Designing a minibinder against Cas2

The target is the CRISPR-associated endoribonuclease Cas2 from Actinomycetes.

Target sequence: MELLITYDVDTTTPEGERRLRRVAKICEGIGHRVQKSVFEVVCTPPQRLHLEAHLQATIDPTLDSVRIYHLDRGTFHTAKHLGAAIDAAHHDPLII

Starting binder sequence: GEEIRRLLRRYRELNARLMAKAKARGDTDMIEDAEWYTKQGDVSEKILAAVEAKGDGDDSDEYRSALALWLSLMIRDLEEELAQ

Backbone model:
Amino acid sequence: MELLITYDVDTTTPEGERRLRRVAKICEGIGHRVQKSVFEVVCTPPQRLHLEAHLQATIDPTLDSVRIYHLDRGTFHTAKHLGAAIDAAHHDPLII
Amino acid sequence: GEEIRRLLRRYRELNARLMAKAKARGDTDMIEDAEWYTKQGDVSEKILAAVEAKGDGDDSDEYRSALALWLSLMIRDLEEELAQ
């Protein structure tokens, strides 16, 4: 399955900055960063369960949010990237 | 199975070493890191318990493989933290 993960972590405190690094670490273990707080993940349903459980245990539900979109297979290959890329040095963006 | 219990045991041992190192240094950031790894281990144990409660279903091997992968990645992260 293809997942788009976006998150918004409250970094107004040192604890929040730590949570942000941990959210990113979890996502980097299974996915590809395409924006500062946006990951593309190709995984199995069991891997998604594990990912969600670890994210749930890391965020502060009163301060932070994570959105996970289940996309149709092949959606990532249709993505168009305009402008500078974060962590995309080994892939060229798709351009119309 | 036996591989997952071995990985979880190694994970818990490395995390205990990280906590001991963090406390010996009085490093509150490292203590918080070690506590985060404790929480992640607890998540992994809950997943293992749920998989074992379902028994040998169609996808039990896939759930076990996903758990083994996550434990292996977290072990690597812990080894890197301890090497600093």
């Amino acid at each position: 399955m293809e997942l788009l993960i976006t998150y918004d972590v409250d970094t107004t405190t040192p604890e929040g900055e730590r949570r942000l690094r941990r959210v990113a670490k979890i996502c980097e273990g299974i996915g590809h960063r395409v924006q500062k707080s946006v990951f593309e993940v190709v995984c199995t349903p069991p891997q998604r369960l594990h990912l969600e459980a670890h994210l749930q245990a890391t965020i502060d539900p009163t301060l932070d949010s994570v959105r996970i979109y289940h996309l149709d297979r092949g959606t990532f290959h249709t993505a168009k990237h305009l402008g500078a890329a974060i962590d995309a040095a080994h892939h060229d963006p798709l351009i119309i | 199975g036996e591989e997952i219990r071995r990985l979880l045991r190694r994970y818990r041992e490395l995390n205990a070493r990280l906590m001991a190192k963090a406390k010996a240094r009085g490093d509150t950031d490292m203590i918080e890191d070690a506590e985060w790894y404790t929480k992640q281990g607890d998540v992994s144990e809950k997943i293992l318990a749920a998989v074992e409660a379902k028994g040998d279903g169609d996808d039990s091997d896939e759930y076990r493989s996903a758990l083994a992968l996550w434990l292996s990645l977290m072990i690597r992260d812990l080894e890197e933290e301890l090497a600093q």

All structures and binding effects described here are model predictions, not experimental findings.

1. The first variant makes the substitution Trp70Phe in the binder's third helix, where tryptophan lies against target residues Ile26, Ile30, His50, Leu51 and His54. With Trp70Phe, the binder is predicted to rank above the starting design, and it becomes the reference, the best design so far. Phenylalanine gives up target Ile26, keeps the other partners and adds Gln47, while binder Met74 now reaches target His54. The smaller ring probably fits this largely nonpolar patch more comfortably and leaves room for its neighbour.

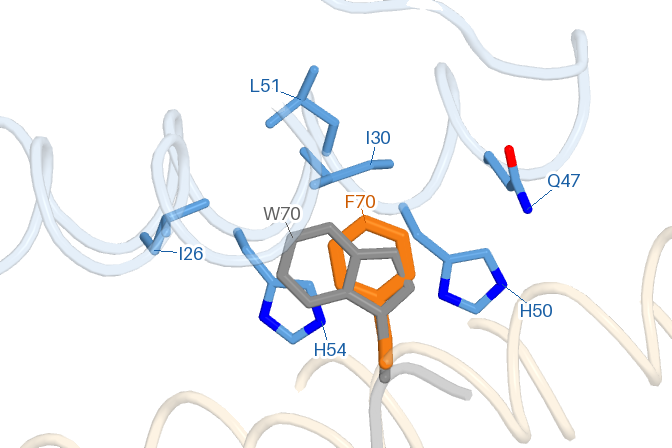
Trp70Phe among target Ile26, Ile30, Gln47, His50, Leu51 and His54, with the old side chain gray, the new one orange and target residues blue. Throughout, dashed lines are the polar contacts of just the one model drawn; some don't hold up in repeat predictions, and the text doesn't count them.

2. Ile47Phe, in the binder's second helix, is paired with Leu69Phe in the third. The isoleucine rests on target His50 and the leucine on target Gln47. Predicted affinity rises, and both substitutions enter the reference. Phe47 spreads across target Leu49, His50 and Ala53, and Phe69 meets target Ile30 instead of Gln47. Binder Gln40 also picks up a hydrogen bond to target Thr58, while binder Tyr63 leaves target Leu49. The broad rings plausibly cover more nonpolar surface, though their contributions cannot be separated.

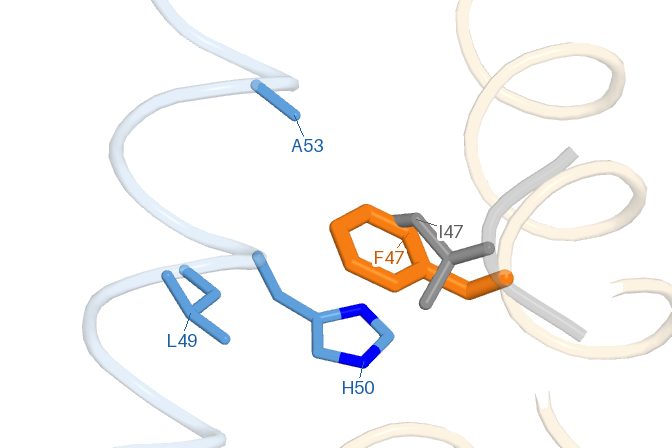
Ile47Phe beside target Leu49, His50 and Ala53.

3. This variant combines Ser44Thr, Leu67Tyr and Phe70Trp. Binder Ser44 only grazes target His54, Leu67 lies on target His50, and Phe70 occupies the patch around target Ile30 and Leu51. With these included, the binder is expected to underperform the reference by a wide margin. Thr44 hydrogen-bonds to target His50 and His54, Tyr67 stays on His50, and Trp70 hydrogen-bonds to His54. However, position 70 loses target Ile30, Gln47 and Leu51, and binder Met74 loses His54. The first variant makes tryptophan a suspect, although three larger side chains may also crowd the histidines together.

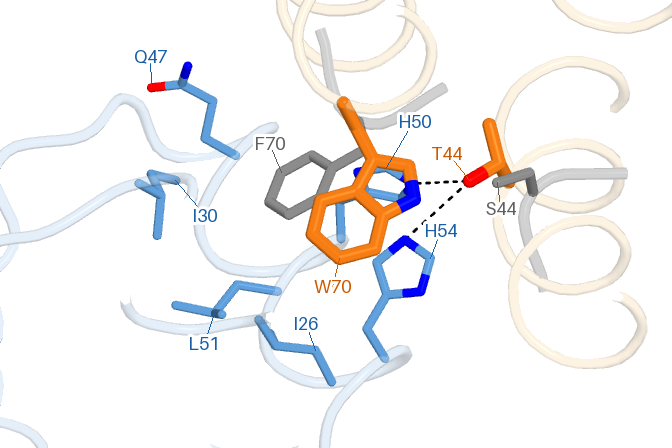
Phe70Trp and Ser44Thr with target Ile26, Ile30, Gln47, His50, Leu51 and His54.

4. Leu67Ser replaces the third-helix leucine that leans on target His50. Predicted binding stays put, and the reference is kept. Serine hardly reaches the histidine, while neighbouring binder Ala66 gains contact with it. The leucine's contact seems either to be worth little or to be easily replaced.

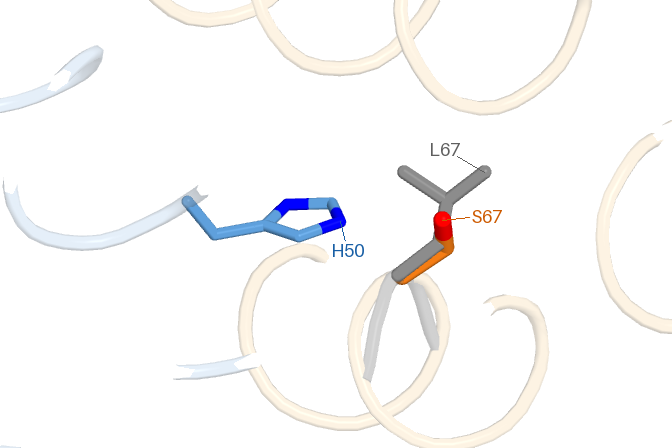
Leu67Ser next to target His50.

5. Next come Gln40Glu, Ala49Arg and Met74Phe. Binder Gln40 hydrogen-bonds to target His54 and Thr58, Ala49 has no lasting target contact, and Met74 touches His54. With this trio, the binder likely ranks below the reference, so none is adopted. Glu40 keeps the hydrogen bonds and packs against His54, Arg49 finds no steady partner, and Phe74 adds target Ile26. Binder Trp36, though, loses its packing on target Thr58. That loss, or the cost of partly burying a charge at position 40, could be responsible, but no substitution is tested alone.

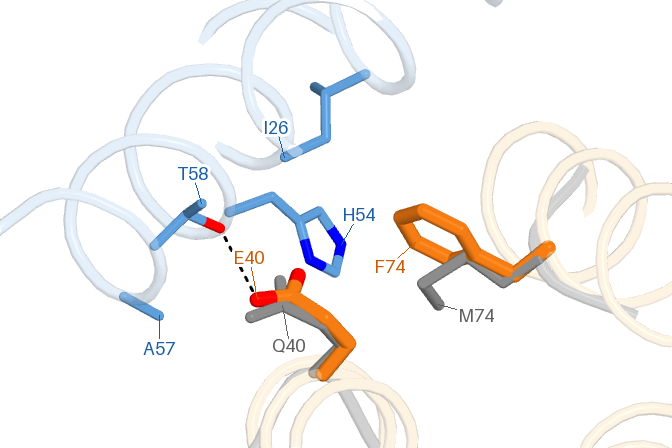
Gln40Glu and Met74Phe near target Ile26, His54, Ala57 and Thr58.

6. Met74Phe returns, now with Glu32Asp and Asp77Phe. Binder Glu32 forms a salt bridge with target Arg18 but sits near the like-charged target Glu15. Met74 touches target His54, and Asp77 lies against target Lys25. The affinity prediction moves up, and all three join the reference. The shorter Asp32 avoids Glu15 and bridges to Arg18 and Arg22. Phe74 covers target Ile26 as well as His54, and Phe77 rests on Lys25, whose long hydrocarbon stem can support a ring. Better nonpolar coverage is a plausible reason, with the charge rearrangement an uncertain contributor. Phe74 is evidently compatible with a predicted gain, which shifts suspicion in variant 5 toward its companions.

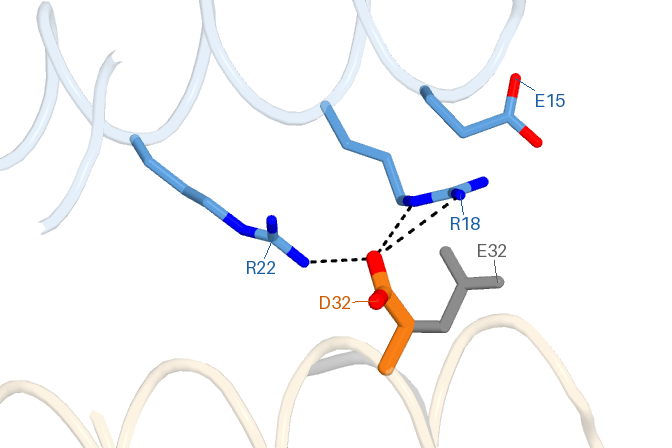
Glu32Asp with target Glu15, Arg18 and Arg22.

7. Asp33Lys, Gln40Tyr and Phe77Gln are made together. In the reference, binder Asp33 pairs with target Arg22, Gln40 hydrogen-bonds to target His54, and Phe77 covers target Lys25. Carrying these changes, the binder is predicted to fall far short of the reference. The complex cannot be modelled reliably, so there are no new contacts to interpret. A lysine facing arginine, a bulky ring in place of glutamine and the loss of a nonpolar side chain could each do harm.

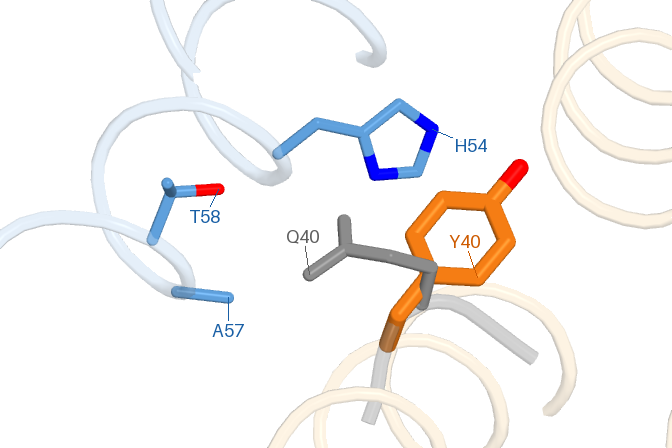
Gln40Tyr with target His54, Ala57 and Thr58.

8. Leu67Ala again shortens the binder side chain that lies on target His50, this time without adding a hydroxyl. Computed binding holds level, and the reference stands. Like serine, alanine only brushes the histidine. Together, these single substitutions suggest that position 67 contributes little despite lying in the interface.

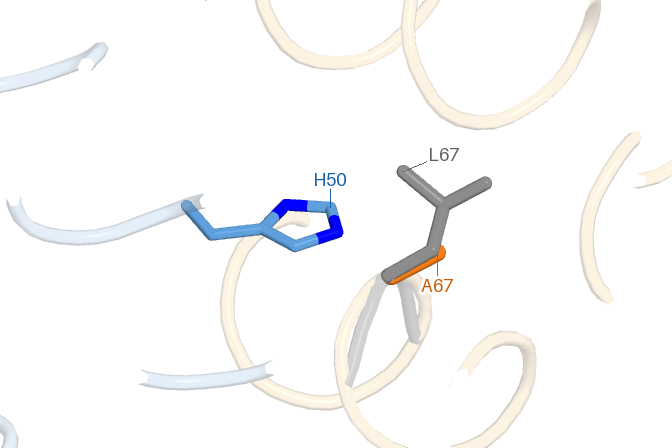
Leu67Ala next to target His50.

9. This variant carries Lys39His, Phe47Trp and Phe77Tyr. Binder Lys39 skims target Ala57, Phe47 spans target Leu49, His50 and Ala53, and Phe77 sits on target Lys25. With these substitutions, the binder likely ranks beneath the reference, which is retained. His39 has no stable partner, and Trp47 loses Ala53. Tyr77 stays on Lys25 and hydrogen-bonds to the target backbone at Lys25 and Gly29, while binder Tyr37 also bonds to Lys25. A poorer fit at position 47 is one possible cause. Added hydrogen bonds need not help, because polar groups must shed water to form them.

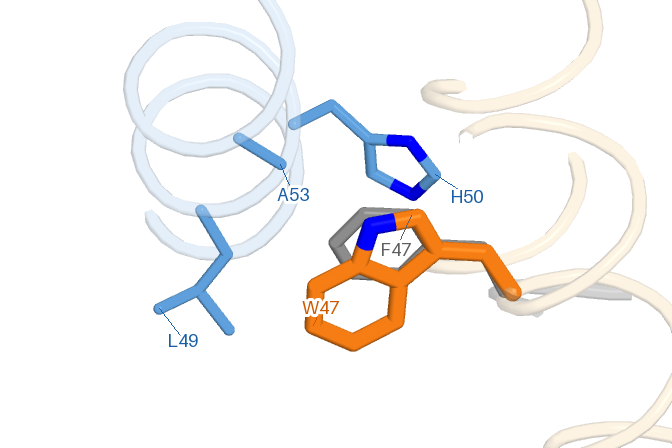
Phe47Trp beside target Leu49, His50 and Ala53.

10. Asp32Tyr replaces the second-helix aspartate that forms salt bridges with target Arg18 and Arg22. Predicted affinity is flat, leaving the reference unchanged. Tyrosine loses the charge pairing and lies against Arg18. Aromatic rings pack well on arginine, which may compensate, or the salt bridges may be worth little to begin with.

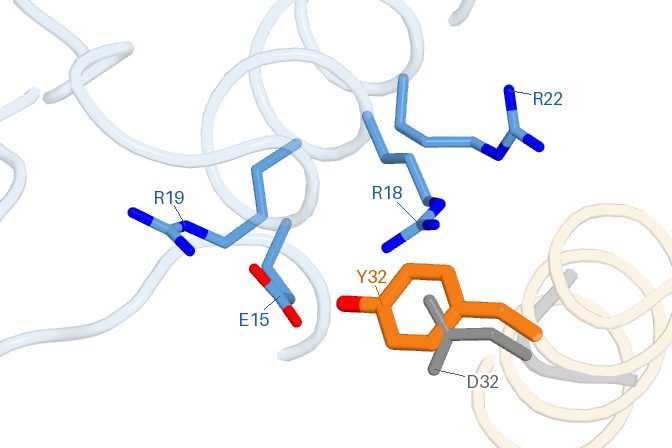
Asp32Tyr with target Glu15, Arg18, Arg19 and Arg22.

11. Asp29Lys and Glu81Tyr alter the binder's salt-bridge partners for target Arg18 and Lys25, respectively. With both included, the binder is expected to track the reference closely, and neither is kept. Lys29 makes only glancing contact with Arg18, and Tyr81 has no consistent partner. These charge pairs appear dispensable, perhaps because water competes effectively for charges at the edge of an interface.

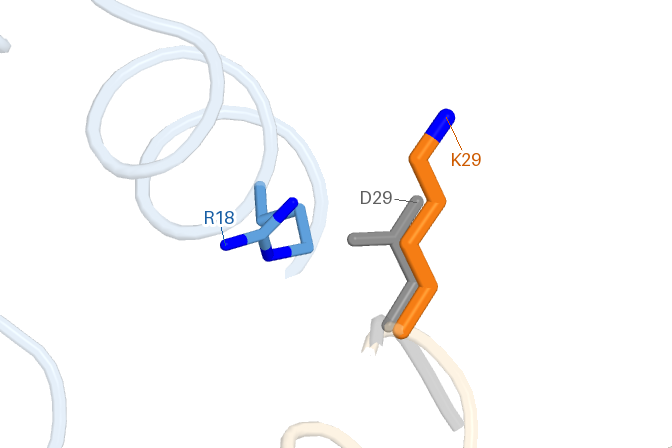
Asp29Lys near target Arg18.

12. Lys39Ile, Tyr63Leu and Leu67Asn change binder residues that brush target Ala57, rest on target Pro46 and lean on target His50, respectively. Modelled binding stays about where it was, so the reference remains. Each new side chain keeps the same partner. Binder Ala66 gains His50, and binder Trp36 loses its packing on target Thr58. These three positions seem tolerant, and the Trp36 change makes that same loss a weak explanation for variant 5.

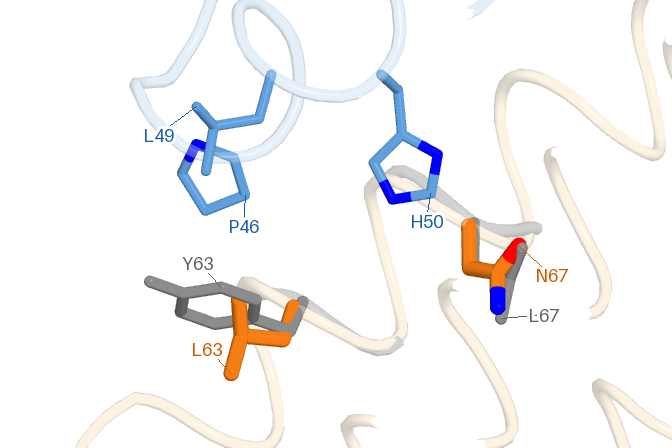
Tyr63Leu and Leu67Asn with target Pro46, Leu49 and His50.

13. Phe47Thr is combined with Leu73Asn. Binder Phe47 covers target Leu49, His50 and Ala53, and Leu73 lies over target Gly29. With this pair, the binder is predicted to rank below the reference, and both are discarded. Thr47 retains only His50, while Asn73 stays on Gly29 and hydrogen-bonds to its backbone. Binder Tyr63 gains target Leu49 and a backbone hydrogen bond with His50, binder Trp36 gains target Lys25, and binder Glu62 leaves target Pro46. Replacing nonpolar side chains with smaller polar ones probably costs more than these adjustments recover, though either site could dominate.

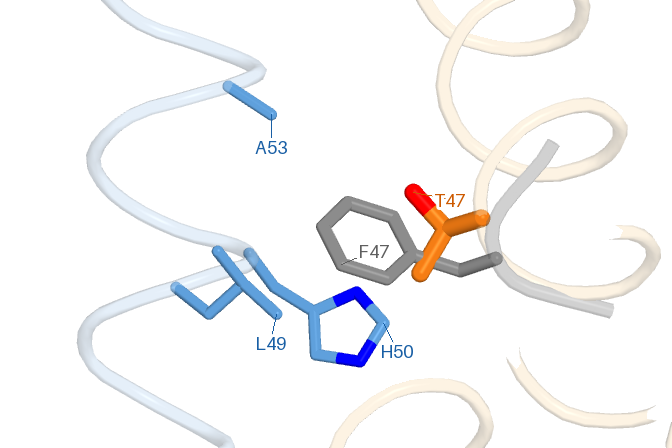
Phe47Thr beside target Leu49, His50 and Ala53.

14. Here the substitutions are Lys39Gly, Phe70Tyr and Phe77Ile. Binder Lys39 is just within reach of target Ala57, Phe70 nestles among target Ile30, Gln47, His50, Leu51 and His54, and Phe77 lies on target Lys25. Predicted affinity drops sharply, and the reference is unchanged. Tyr70 and Ile77 keep the same partners and Gly39 loses only a marginal one, so the contacts do not explain the drop. Burying a hydroxyl at position 70 could be costly, and glycine and isoleucine may each suit a helix less well than the residues they replace.

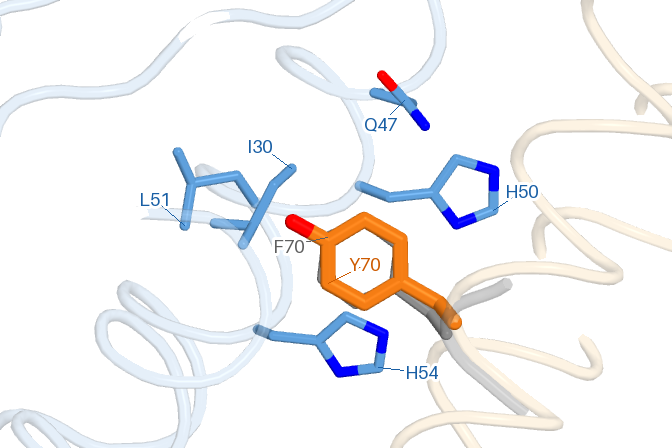
Phe70Tyr among target Ile30, Gln47, His50, Leu51 and His54.

15. Gly1Met changes the binder's N-terminus, Arg5Tyr its first helix and Tyr63Arg its third. Of the old residues, only Tyr63 steadily touches the target, at Pro46. Bearing these substitutions, the binder is expected to keep pace with the reference without displacing it. Met1 and Tyr5 make no lasting target contact, and Arg63 still rests on Pro46. As with leucine earlier, a nonpolar stretch of side chain seems sufficient at position 63.

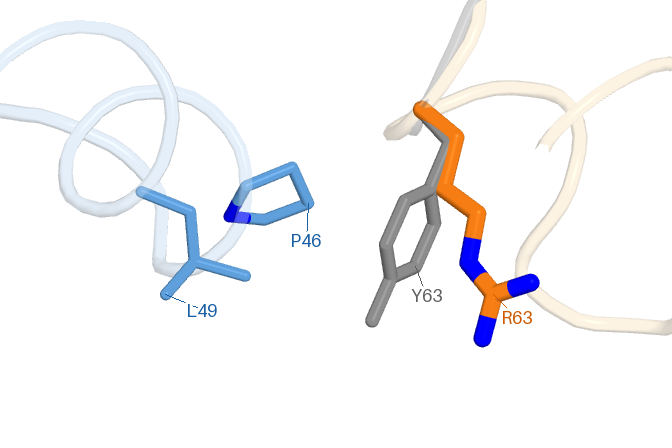
Tyr63Arg near target Pro46 and Leu49.

16. Glu62Gln and Phe77Leu both lie in the binder's third helix, where the glutamate contacts target Thr44 and Pro46 and the phenylalanine contacts target Lys25. Predicted binding is little changed, and the reference stays. Gln62 keeps only a faint contact with Pro46, while Leu77 still lies on Lys25. Position 77 therefore seems not to need a ring, since leucine can also cover the lysine's stem.

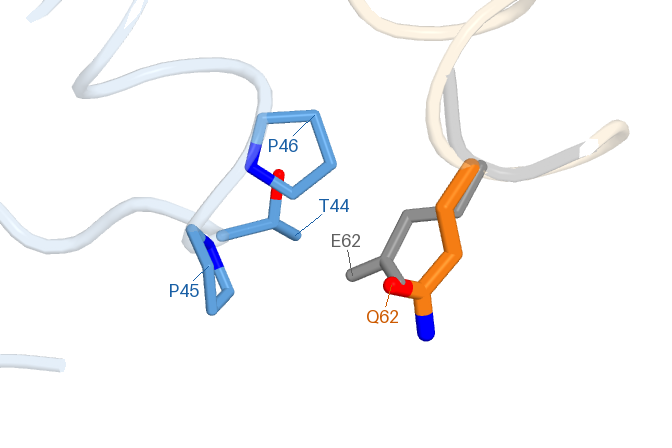
Glu62Gln with target Thr44, Pro45 and Pro46.

17. Asp32Trp puts a large aromatic side chain in place of the binder aspartate that pairs with target Arg18 and Arg22. With Asp32Trp, the binder likely ranks alongside the reference, and aspartate is kept. Tryptophan spreads over target Arg18, Arg19 and Arg22. Binder Tyr37 gains a hydrogen bond to Arg22, and binder Glu81 moves its salt bridge from target Lys25 to Arg22. As with tyrosine, this arginine-rich surface seems to accept a ring about as readily as a negative charge.

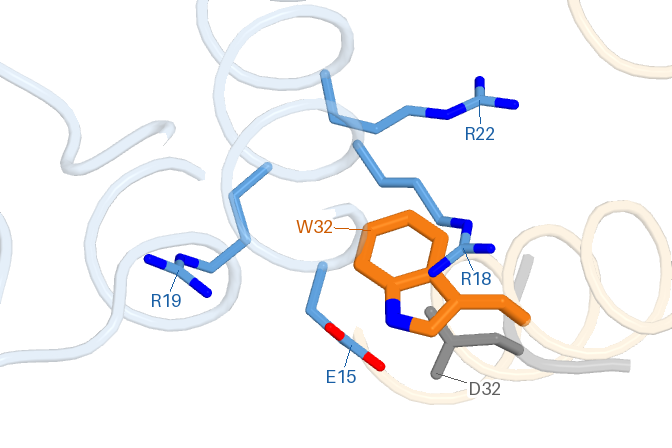
Asp32Trp with target Glu15, Arg18, Arg19 and Arg22.

The best design overall is variant 6, which carries Glu32Asp, Ile47Phe, Leu69Phe, Trp70Phe, Met74Phe and Asp77Phe. It is predicted to bind far better than the starting design, and its interface is modelled with confidence.

Final binder sequence: GEEIRRLLRRYRELNARLMAKAKARGDTDMIDDAEWYTKQGDVSEKFLAAVEAKGDGDDSDEYRSALAFFLSLFIRFLEEELAQ

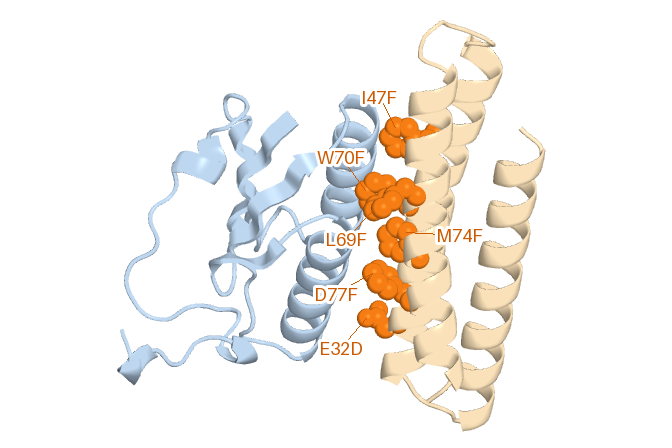
The final complex, with the target pale blue, the binder pale orange and side chains that differ from the start as orange spheres.

Against this target, the predictions favor nonpolar packing from the binder's second and third helices onto the helical surface around target Ile26, Ile30, His50, Leu51 and His54. The clearest preference is for phenylalanine at binder position 70, the only gain traced to a single substitution. Around it, the favored design places Phe47 over target Leu49, His50 and Ala53, Phe69 on Ile30, Phe74 on Ile26 and His54, and Leu73 over Gly29. Either phenylalanine or leucine serves at binder position 77, against target Lys25.

Binder Trp36, which lies on target Arg22, Ile26 and Thr58, is never varied. Binder Asp33 and Gln40, partners of target Arg22 and His54, change only in combinations predicted to bind worse, so keeping all three is prudent. Binder positions 29, 32, 62, 63, 67 and 81 look more forgiving.

The predictions argue against tryptophan at binder position 70. Less certainly, because the evidence comes from combined substitutions, they disfavor tyrosine there, tryptophan or threonine at 47, asparagine at 73, and glutamine, tyrosine or isoleucine at 77. Overall, they favor well-fitted nonpolar side chains over extra bulk or extra hydrogen bonds.